# Side-chain chemistry at a nanobody interface with LSm6

A nanobody binding the Sm-like protein LSm6 from Euacanthomorphacea faces a chemically mixed site. Nonpolar side chains on the target's strands lie among acidic and basic ones, beside loops and a helix. Covering such a surface means excluding water without leaving charges short of partners. Every structure and binding outcome here is a computational prediction, not a measurement.

Target sequence: MSLRKQTPSDFLKQIIGRPVVVKLNSGVDYRGVLACLDGYMNIAIEQTEEYVNGQLKNKYGDAFLRGNNVLYISTQKRKV

Starting nanobody: QVQLVESGGGLVQPGGRLRLSCAASGFTFSASYMQWYRQSPGTERELVAAINKSGSTTDYGDSVKGRFTISRDNAKTTVYLEMNSLKPEDTATYYCSANIRATQYWGRGTQVTVSS

Predicted structure:
């Protein structure tokens, strides 16, 4: 019997449709709703906000982020 | 039943151009993200281009930027890839892909061969 394993791709598939924070290698944070991903961890985010040093710098609609620029992705807590 | 049917592939000389089409059915096309991928024998599939639901935001693989253009026509449920300044290294099977929330669907592919 093998133990259940969860890869980074498995985690991302489970959280599609949920609010996330994407930290880039540059130190910039993108916050938004995870819309989709491909097999190379390229992702699409909706309702995207860009944060630098904890401060909101830009708002975008949809954004595509290249997986090689992503440091990590985490979920956000419920806003209420 | 989701279907993605690519067309427009063929043999072309270097510096030539082609337009690929992908006819989609079986889902709400205007609510999907669409992509083109390609694969040469012995390699992994690589992202060529991506387009959001409305067509307002696009992204491209580095090797094709400035040469390829992705577009979509939501009324015709079709996504396109305009391929200009083709090179031998663009030779591959090109696949249309749709992302519908957590699921990715694939077409059967169309062959593009760039050779003199």

Numbering is sequential along each chain and follows no antibody scheme. Edits always refer to the binder, and each candidate is compared with its parent, the best design up to that point.

## CDR1 and the central strands

Due to Tyr33→Ala, the predicted interaction is severely undermined. In the parent, this CDR1 tyrosine rests against target Ala35, Cys36, Ala44, Glu46 and Phe64 and hydrogen-bonds to target Glu46 and Asp62. The alanine candidate has no reliable docking position, probably because a methyl group cannot cover the surface that the ring does.

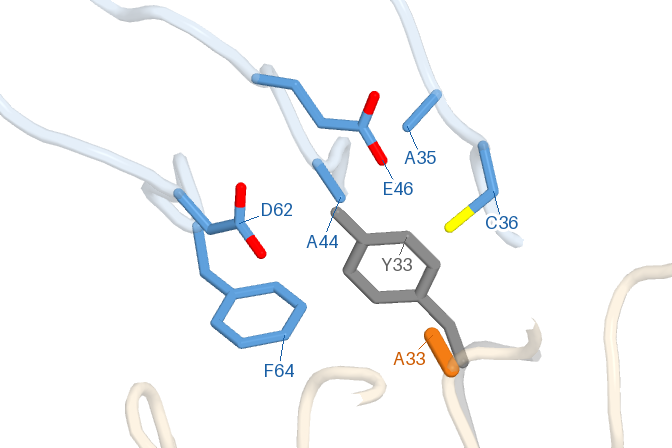
Tyr33→Ala overlaid on the parent's pose near target Cys36, Glu46, Asp62 and Phe64, with the old side chain gray, the new one orange and target residues blue. Throughout, dashed lines are the polar contacts of just the one model drawn; a bond that most other predictions lack is treated as absent in the text.

In comparison to the parent, the binder carrying Gln35→Phe shows a predicted gain in affinity. The CDR1 glutamine only grazes target Cys36, whereas phenylalanine packs against it. A nonpolar ring plausibly suits the sulfur-containing side chain better than an amide does. The edit is kept.

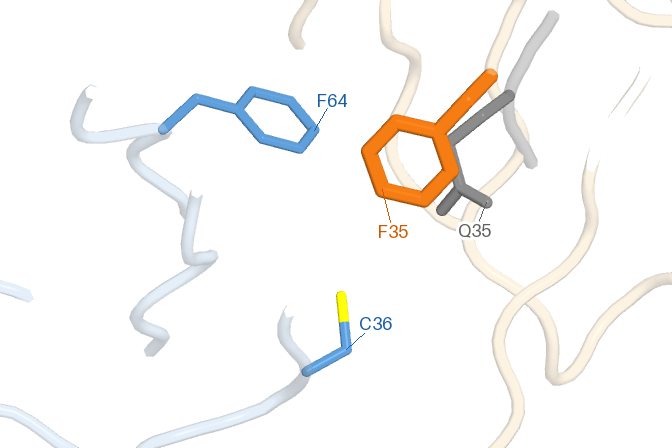
Gln35→Phe with target Cys36 and Phe64.

Predicted binding after Tyr33→Trp + Asn99→Phe is improved. Trp33 keeps the hydrogen bond to target Glu46 and contact with Cys36, Ala44 and Phe64, exchanging Ala35 for Asp62. In CDR3, Asn99 touches target Cys36 and hydrogen-bonds to the Leu37 backbone, while Phe99 lies across Cys36, Leu37 and Asp38. Binder Phe35 and Leu47 also reach target Phe64, although binder Tyr37 loses its packing. Broader nonpolar coverage may explain the gain, which cannot be assigned to either edit alone. Both are carried forward.

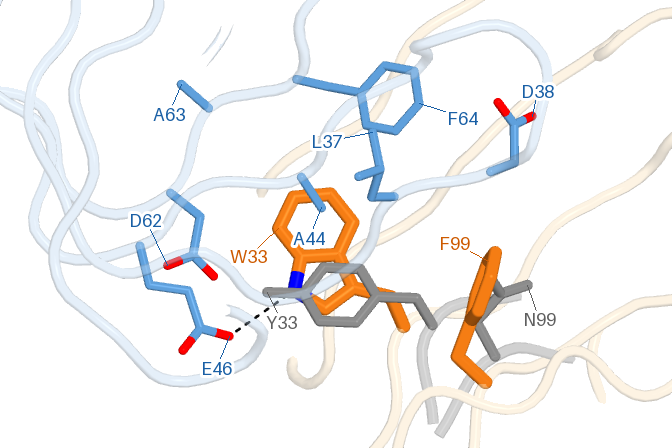
Tyr33→Trp + Asn99→Phe with target Leu37, Asp38, Glu46, Asp62 and Phe64.

## Charged groups around the strands

With Lys53→His, predicted binding deteriorates versus the parent. The CDR2 lysine forms a salt bridge with target Glu46. Histidine instead hydrogen-bonds to target Asp62, and binder Thr57 gains a bond to that residue's backbone. These apparently do not repay the lost ion pair, which a shorter, mostly neutral side chain cannot reproduce.

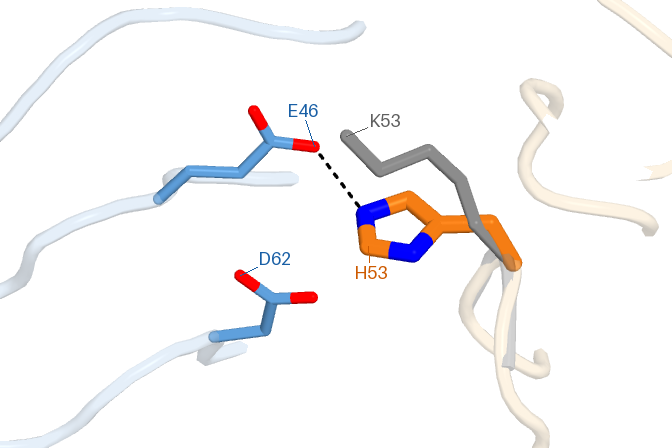
Lys53→His with target Glu46 and Asp62.

According to the structural model, Trp33→Glu + Phe99→Asp sharply decreases binding. No dependable complex emerges. The rings that covered target Cys36 and its neighbors become carboxylates, which would lie near target Glu46, Asp62 and Asp38. Lost packing and charge repulsion are both plausible causes.

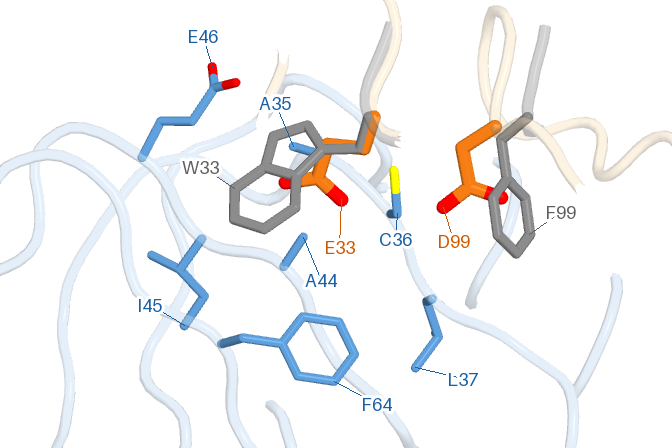
Trp33→Glu + Phe99→Asp overlaid on the parent's pose near target Cys36, Leu37, Glu46 and Phe64.

Our calculations indicate that Asp59→Arg strongly disfavors complex formation. Either residue at this CDR2 position contacts target Phe64, but only aspartate forms a salt bridge with target Arg66. Framework Leu47 and Val48 also lose their backbone hydrogen bonds to Arg66, suggesting that the aspartate holds it in place and a like charge displaces it.

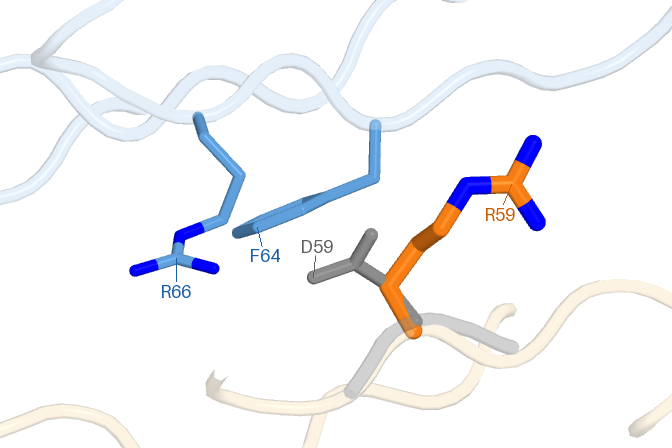
Asp59→Arg with target Phe64 and Arg66.

## CDR3, the helix and the interface margins

Due to Ala102→Tyr + Thr103→Leu, the modelled interaction is reinforced. Ala102 in CDR3 touches target Lys13 and Ile16, while the larger tyrosine lies against Leu12 and Lys13 on the helix. Its ring offers a broad face to leucine and to the aliphatic stem of lysine. Neither residue at position 103 makes a lasting contact, so tyrosine is the likelier contributor, though this pair does not isolate it. Both edits enter the parent.

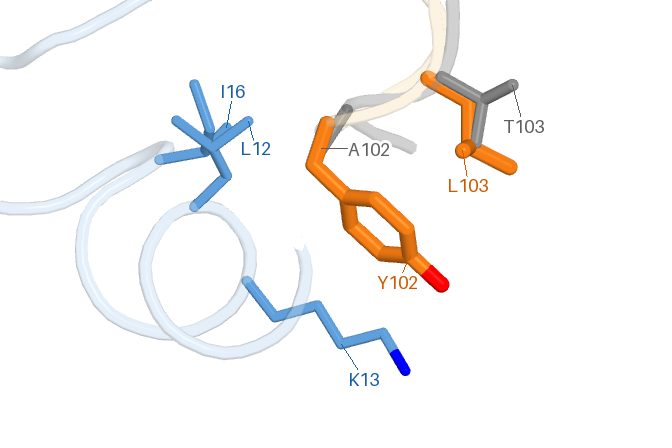
Ala102→Tyr + Thr103→Leu with target Leu12, Lys13 and Ile16.

In comparison to the parent, the binder carrying Thr57→Arg + Arg101→Gln shows essentially no change in predicted affinity. Arg57 in CDR2 retains threonine's contact with target Asp62 and adds a hydrogen bond to its backbone, but forms no salt bridge. Position 101 in CDR3 merely brushes target Ile16 and Ala35 with either side chain. Both positions seem peripheral, and the parent is retained.

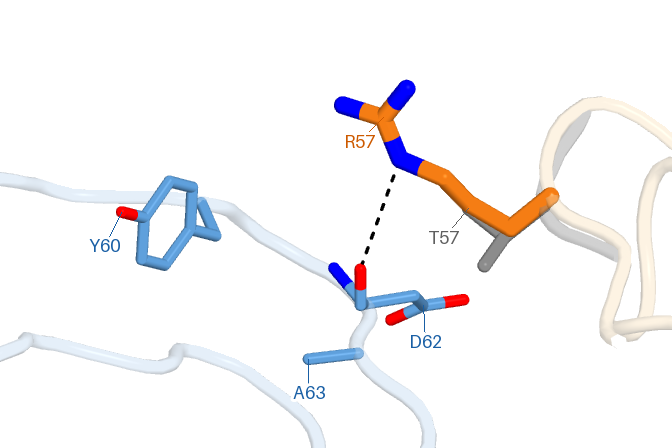
Thr57→Arg with target Tyr60, Asp62 and Ala63.

Computed binding after Phe99→Ile is reduced. Isoleucine still meets target Cys36, Leu37 and Asp38, but binder Tyr102 loses contact with target Leu12. Hydrophobicity alone therefore seems insufficient: the flat ring may fit better and help position the rest of CDR3.

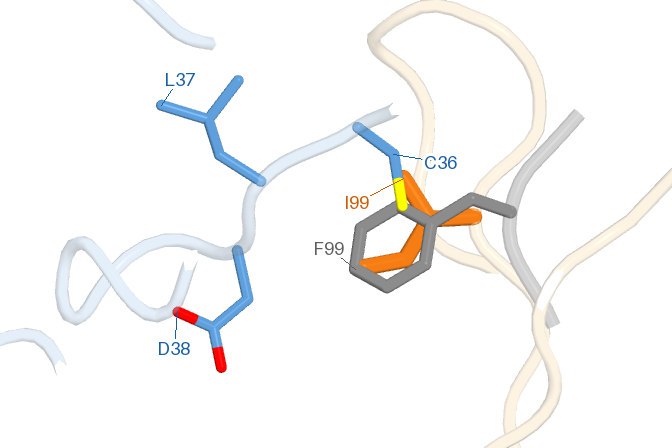
Phe99→Ile with target Cys36, Leu37 and Asp38.

With Phe99→Val + Arg101→Tyr, predicted binding deteriorates steeply. Valine keeps target Cys36 and Asp38 but no longer reaches Leu37, while Tyr101 packs on target Ile16, which arginine only skims. New contacts form elsewhere, including binder Tyr37 against target Tyr40, but binder Val48 loses its bond to target Arg66. The decline fits the isoleucine result, although Tyr101 may share responsibility.

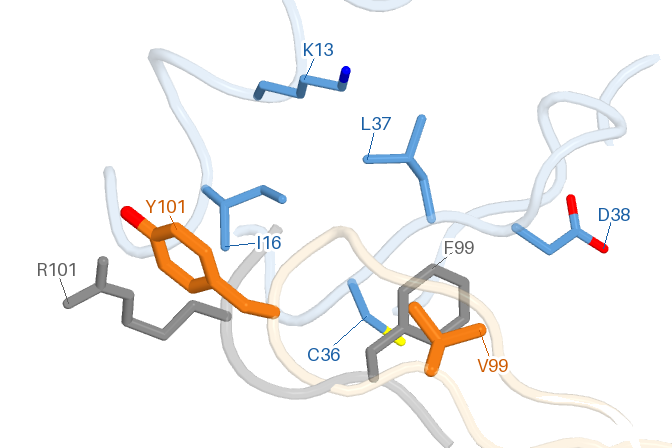
Phe99→Val + Arg101→Tyr with target Ile16, Cys36, Leu37 and Asp38.

According to the structural model, Lys53→Leu + Tyr102→Asp greatly decreases binding. Leucine cannot form the salt bridge with target Glu46 and scarcely reaches it. Asp102 gives up target Leu12 and contacts Lys13 without forming an ion pair. Separate parts of the interface thus appear weakened at once.

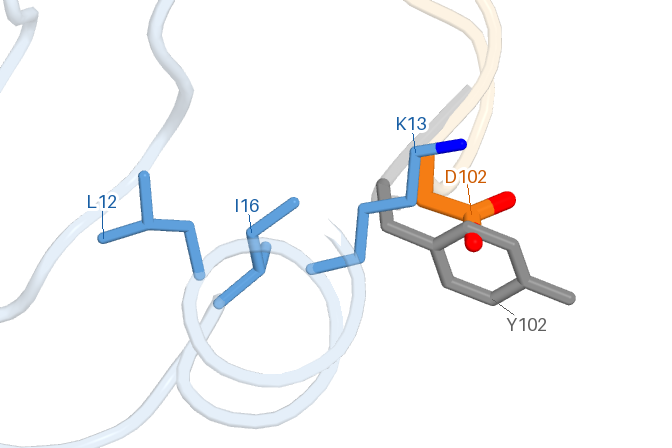
Tyr102→Asp with target Leu12, Lys13 and Ile16.

## The surface around target Cys36 and Phe64

Our calculations indicate that Trp33→Leu + Phe35→Tyr strongly disfavors complex formation. The candidate has no well-defined bound position. Leucine lacks tryptophan's breadth and its hydrogen bond to target Glu46, while tyrosine adds a hydroxyl where Phe35 meets target Cys36 and Phe64. Either could disturb the fit.

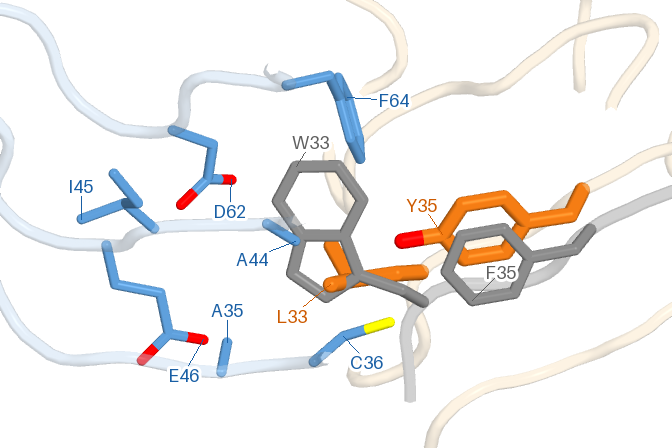
Trp33→Leu + Phe35→Tyr with target Cys36, Ala44, Glu46 and Phe64.

Due to Ala50→Glu + Phe99→Tyr, the predicted interaction is badly undermined. Here too the docking is uncertain. Ala50 in CDR2 sits against target Phe64, where a larger, charged side chain may be hard to bury. The added hydroxyl at position 99 would lie near target Cys36, Leu37 and Asp38, but its effect cannot be separated.

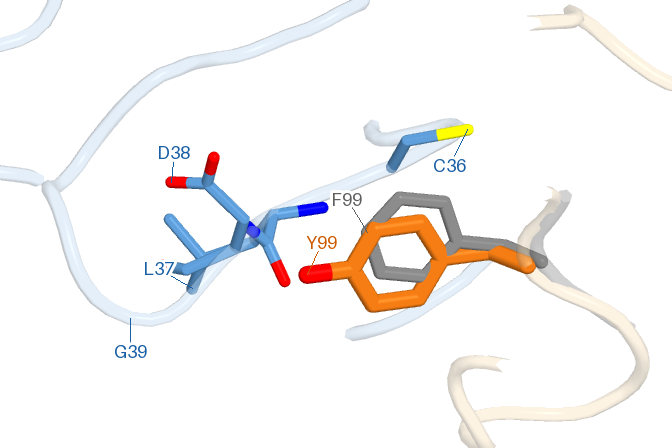
Phe99→Tyr overlaid on the parent's pose near target Cys36, Leu37, Asp38 and Gly39.

In comparison to the parent, the binder carrying Trp33→Tyr + Phe35→Gln shows a large loss of predicted affinity. These edits restore the starting CDR1, removing rings that jointly cover target Cys36 and Phe64, and no credible complex results. The starting design does dock with these residues, so their effect may depend on the altered CDR3. The contacts do not resolve this.

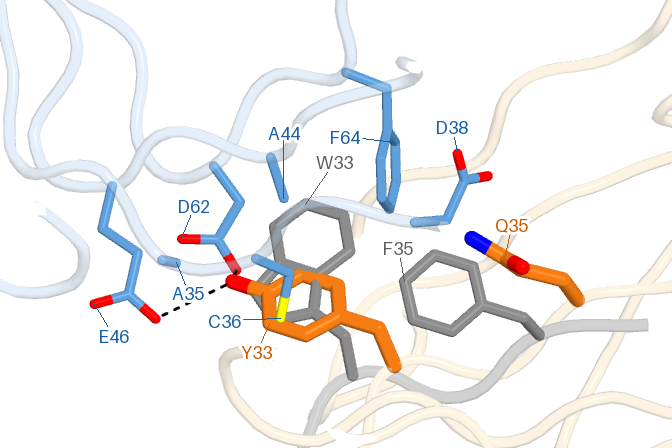
Trp33→Tyr + Phe35→Gln with target Cys36, Glu46, Asp62 and Phe64.

Predicted binding after Trp33→Phe is about unchanged. Phenylalanine loses the hydrogen bond to target Glu46 but covers the same residues and adds packing against Ala35 and Glu46. Binder Leu47 leaves target Phe64 and Arg66, while binder Tyr60 and the binder's own Asp62 engage Arg66. Aromatic coverage at position 33 seems to matter more than the hydrogen bond. The parent keeps tryptophan.

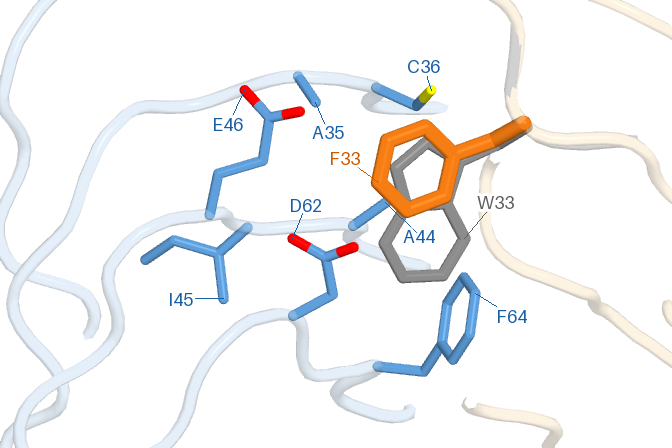
Trp33→Phe with target Ala35, Cys36, Glu46, Asp62 and Phe64.

## The helix contact and the CDR2 face

With Tyr102→Trp, predicted binding holds steady versus the parent. Both rings rest on target Leu12 and Lys13, and the larger one finds no new partner. Tyrosine stays.

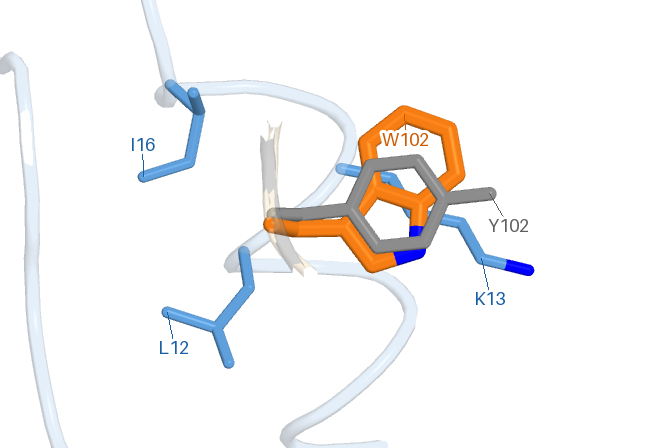
Tyr102→Trp with target Leu12, Lys13 and Ile16.

According to the structural model, Trp33→Arg + Ala50→Asn decreases binding. Arginine forms a salt bridge with target Asp62 and still touches Ala44 and Phe64, but abandons Cys36 and Glu46. Asn50 contacts target Phe64, as alanine does. Binder Asn52 loses target Asp62, and the bridge from binder Lys53 to target Glu46 breaks. The new ion pair thus appears to come at the expense of existing interactions.

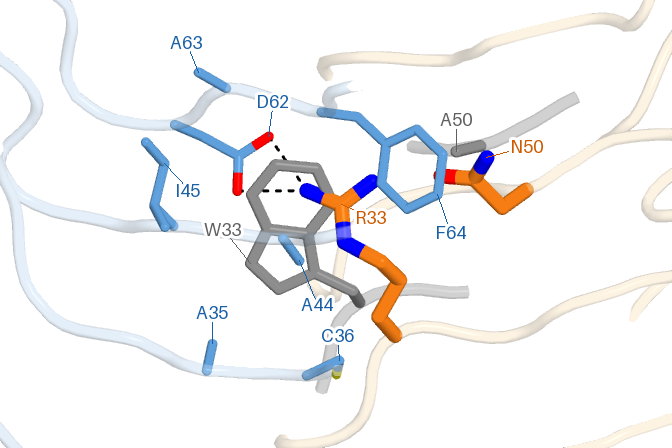
Trp33→Arg + Ala50→Asn with target Cys36, Ala44, Asp62 and Phe64.

Our calculations indicate that Tyr102→Ser disfavors complex formation. Serine touches only target Ile16, leaving Leu12 and Lys13 uncovered. This single edit supports the inference that a large ring at position 102 contributes by reaching the helix.

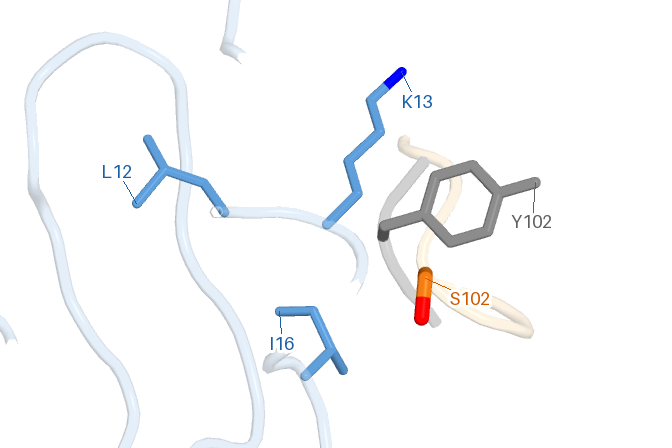
Tyr102→Ser with target Leu12, Lys13 and Ile16.

Due to Thr57→Asn + Asp59→Thr, the modelled interaction is undermined. Asn57 trades packing on target Asp62 for a hydrogen bond to its backbone. Thr59 keeps target Phe64 but loses the salt bridge to Arg66. The binder's Asp62 pairs with that arginine instead, yet binder Leu47 and Val48 release it, as they do with Asp59→Arg. The missing charge at position 59 is the probable cause, although the edits are not separated.

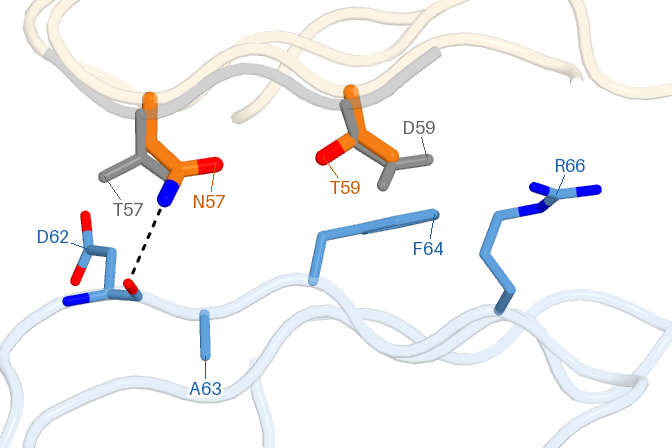
Thr57→Asn + Asp59→Thr with target Asp62, Phe64 and Arg66.

## What the predictions favor at this site

The best design carries Tyr33→Trp + Gln35→Phe + Asn99→Phe + Ala102→Tyr + Thr103→Leu. It is predicted to bind far better than the starting nanobody, with a confidently modelled interface.

Final nanobody: QVQLVESGGGLVQPGGRLRLSCAASGFTFSASWMFWYRQSPGTERELVAAINKSGSTTDYGDSVKGRFTISRDNAKTTVYLEMNSLKPEDTATYYCSAFIRYLQYWGRGTQVTVSS

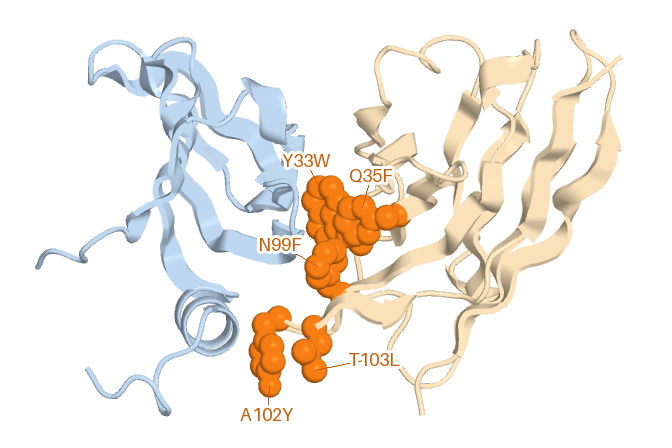
The final complex, with the target pale blue, the binder pale orange and side chains that differ from the start as orange spheres.

The predictions favor aromatic coverage of the target's strands around Cys36 and Phe64: tryptophan or phenylalanine at binder position 33, and phenylalanine at 35 and 99. Tyrosine or tryptophan at binder position 102 extends this coverage to target Leu12 and Lys13.

Around these rings, they favor complementary charges, with binder Lys53 facing target Glu46 and binder Asp59 facing target Arg66. The backbones of binder Leu47 and Val48 also hold Arg66, and further hydrogen bonds join binder Tyr37, Arg45 and Asn52 to target Asp38, Tyr40 and Asp62, respectively. Binder positions 57 and 101 appear more permissive.

The predictions argue against replacing the rings with small, aliphatic or charged side chains, and against removing either salt bridge. Enlarging binder Ala50 or adding a hydroxyl at position 35 or 99 also looks unfavorable, though those edits occur only in pairs.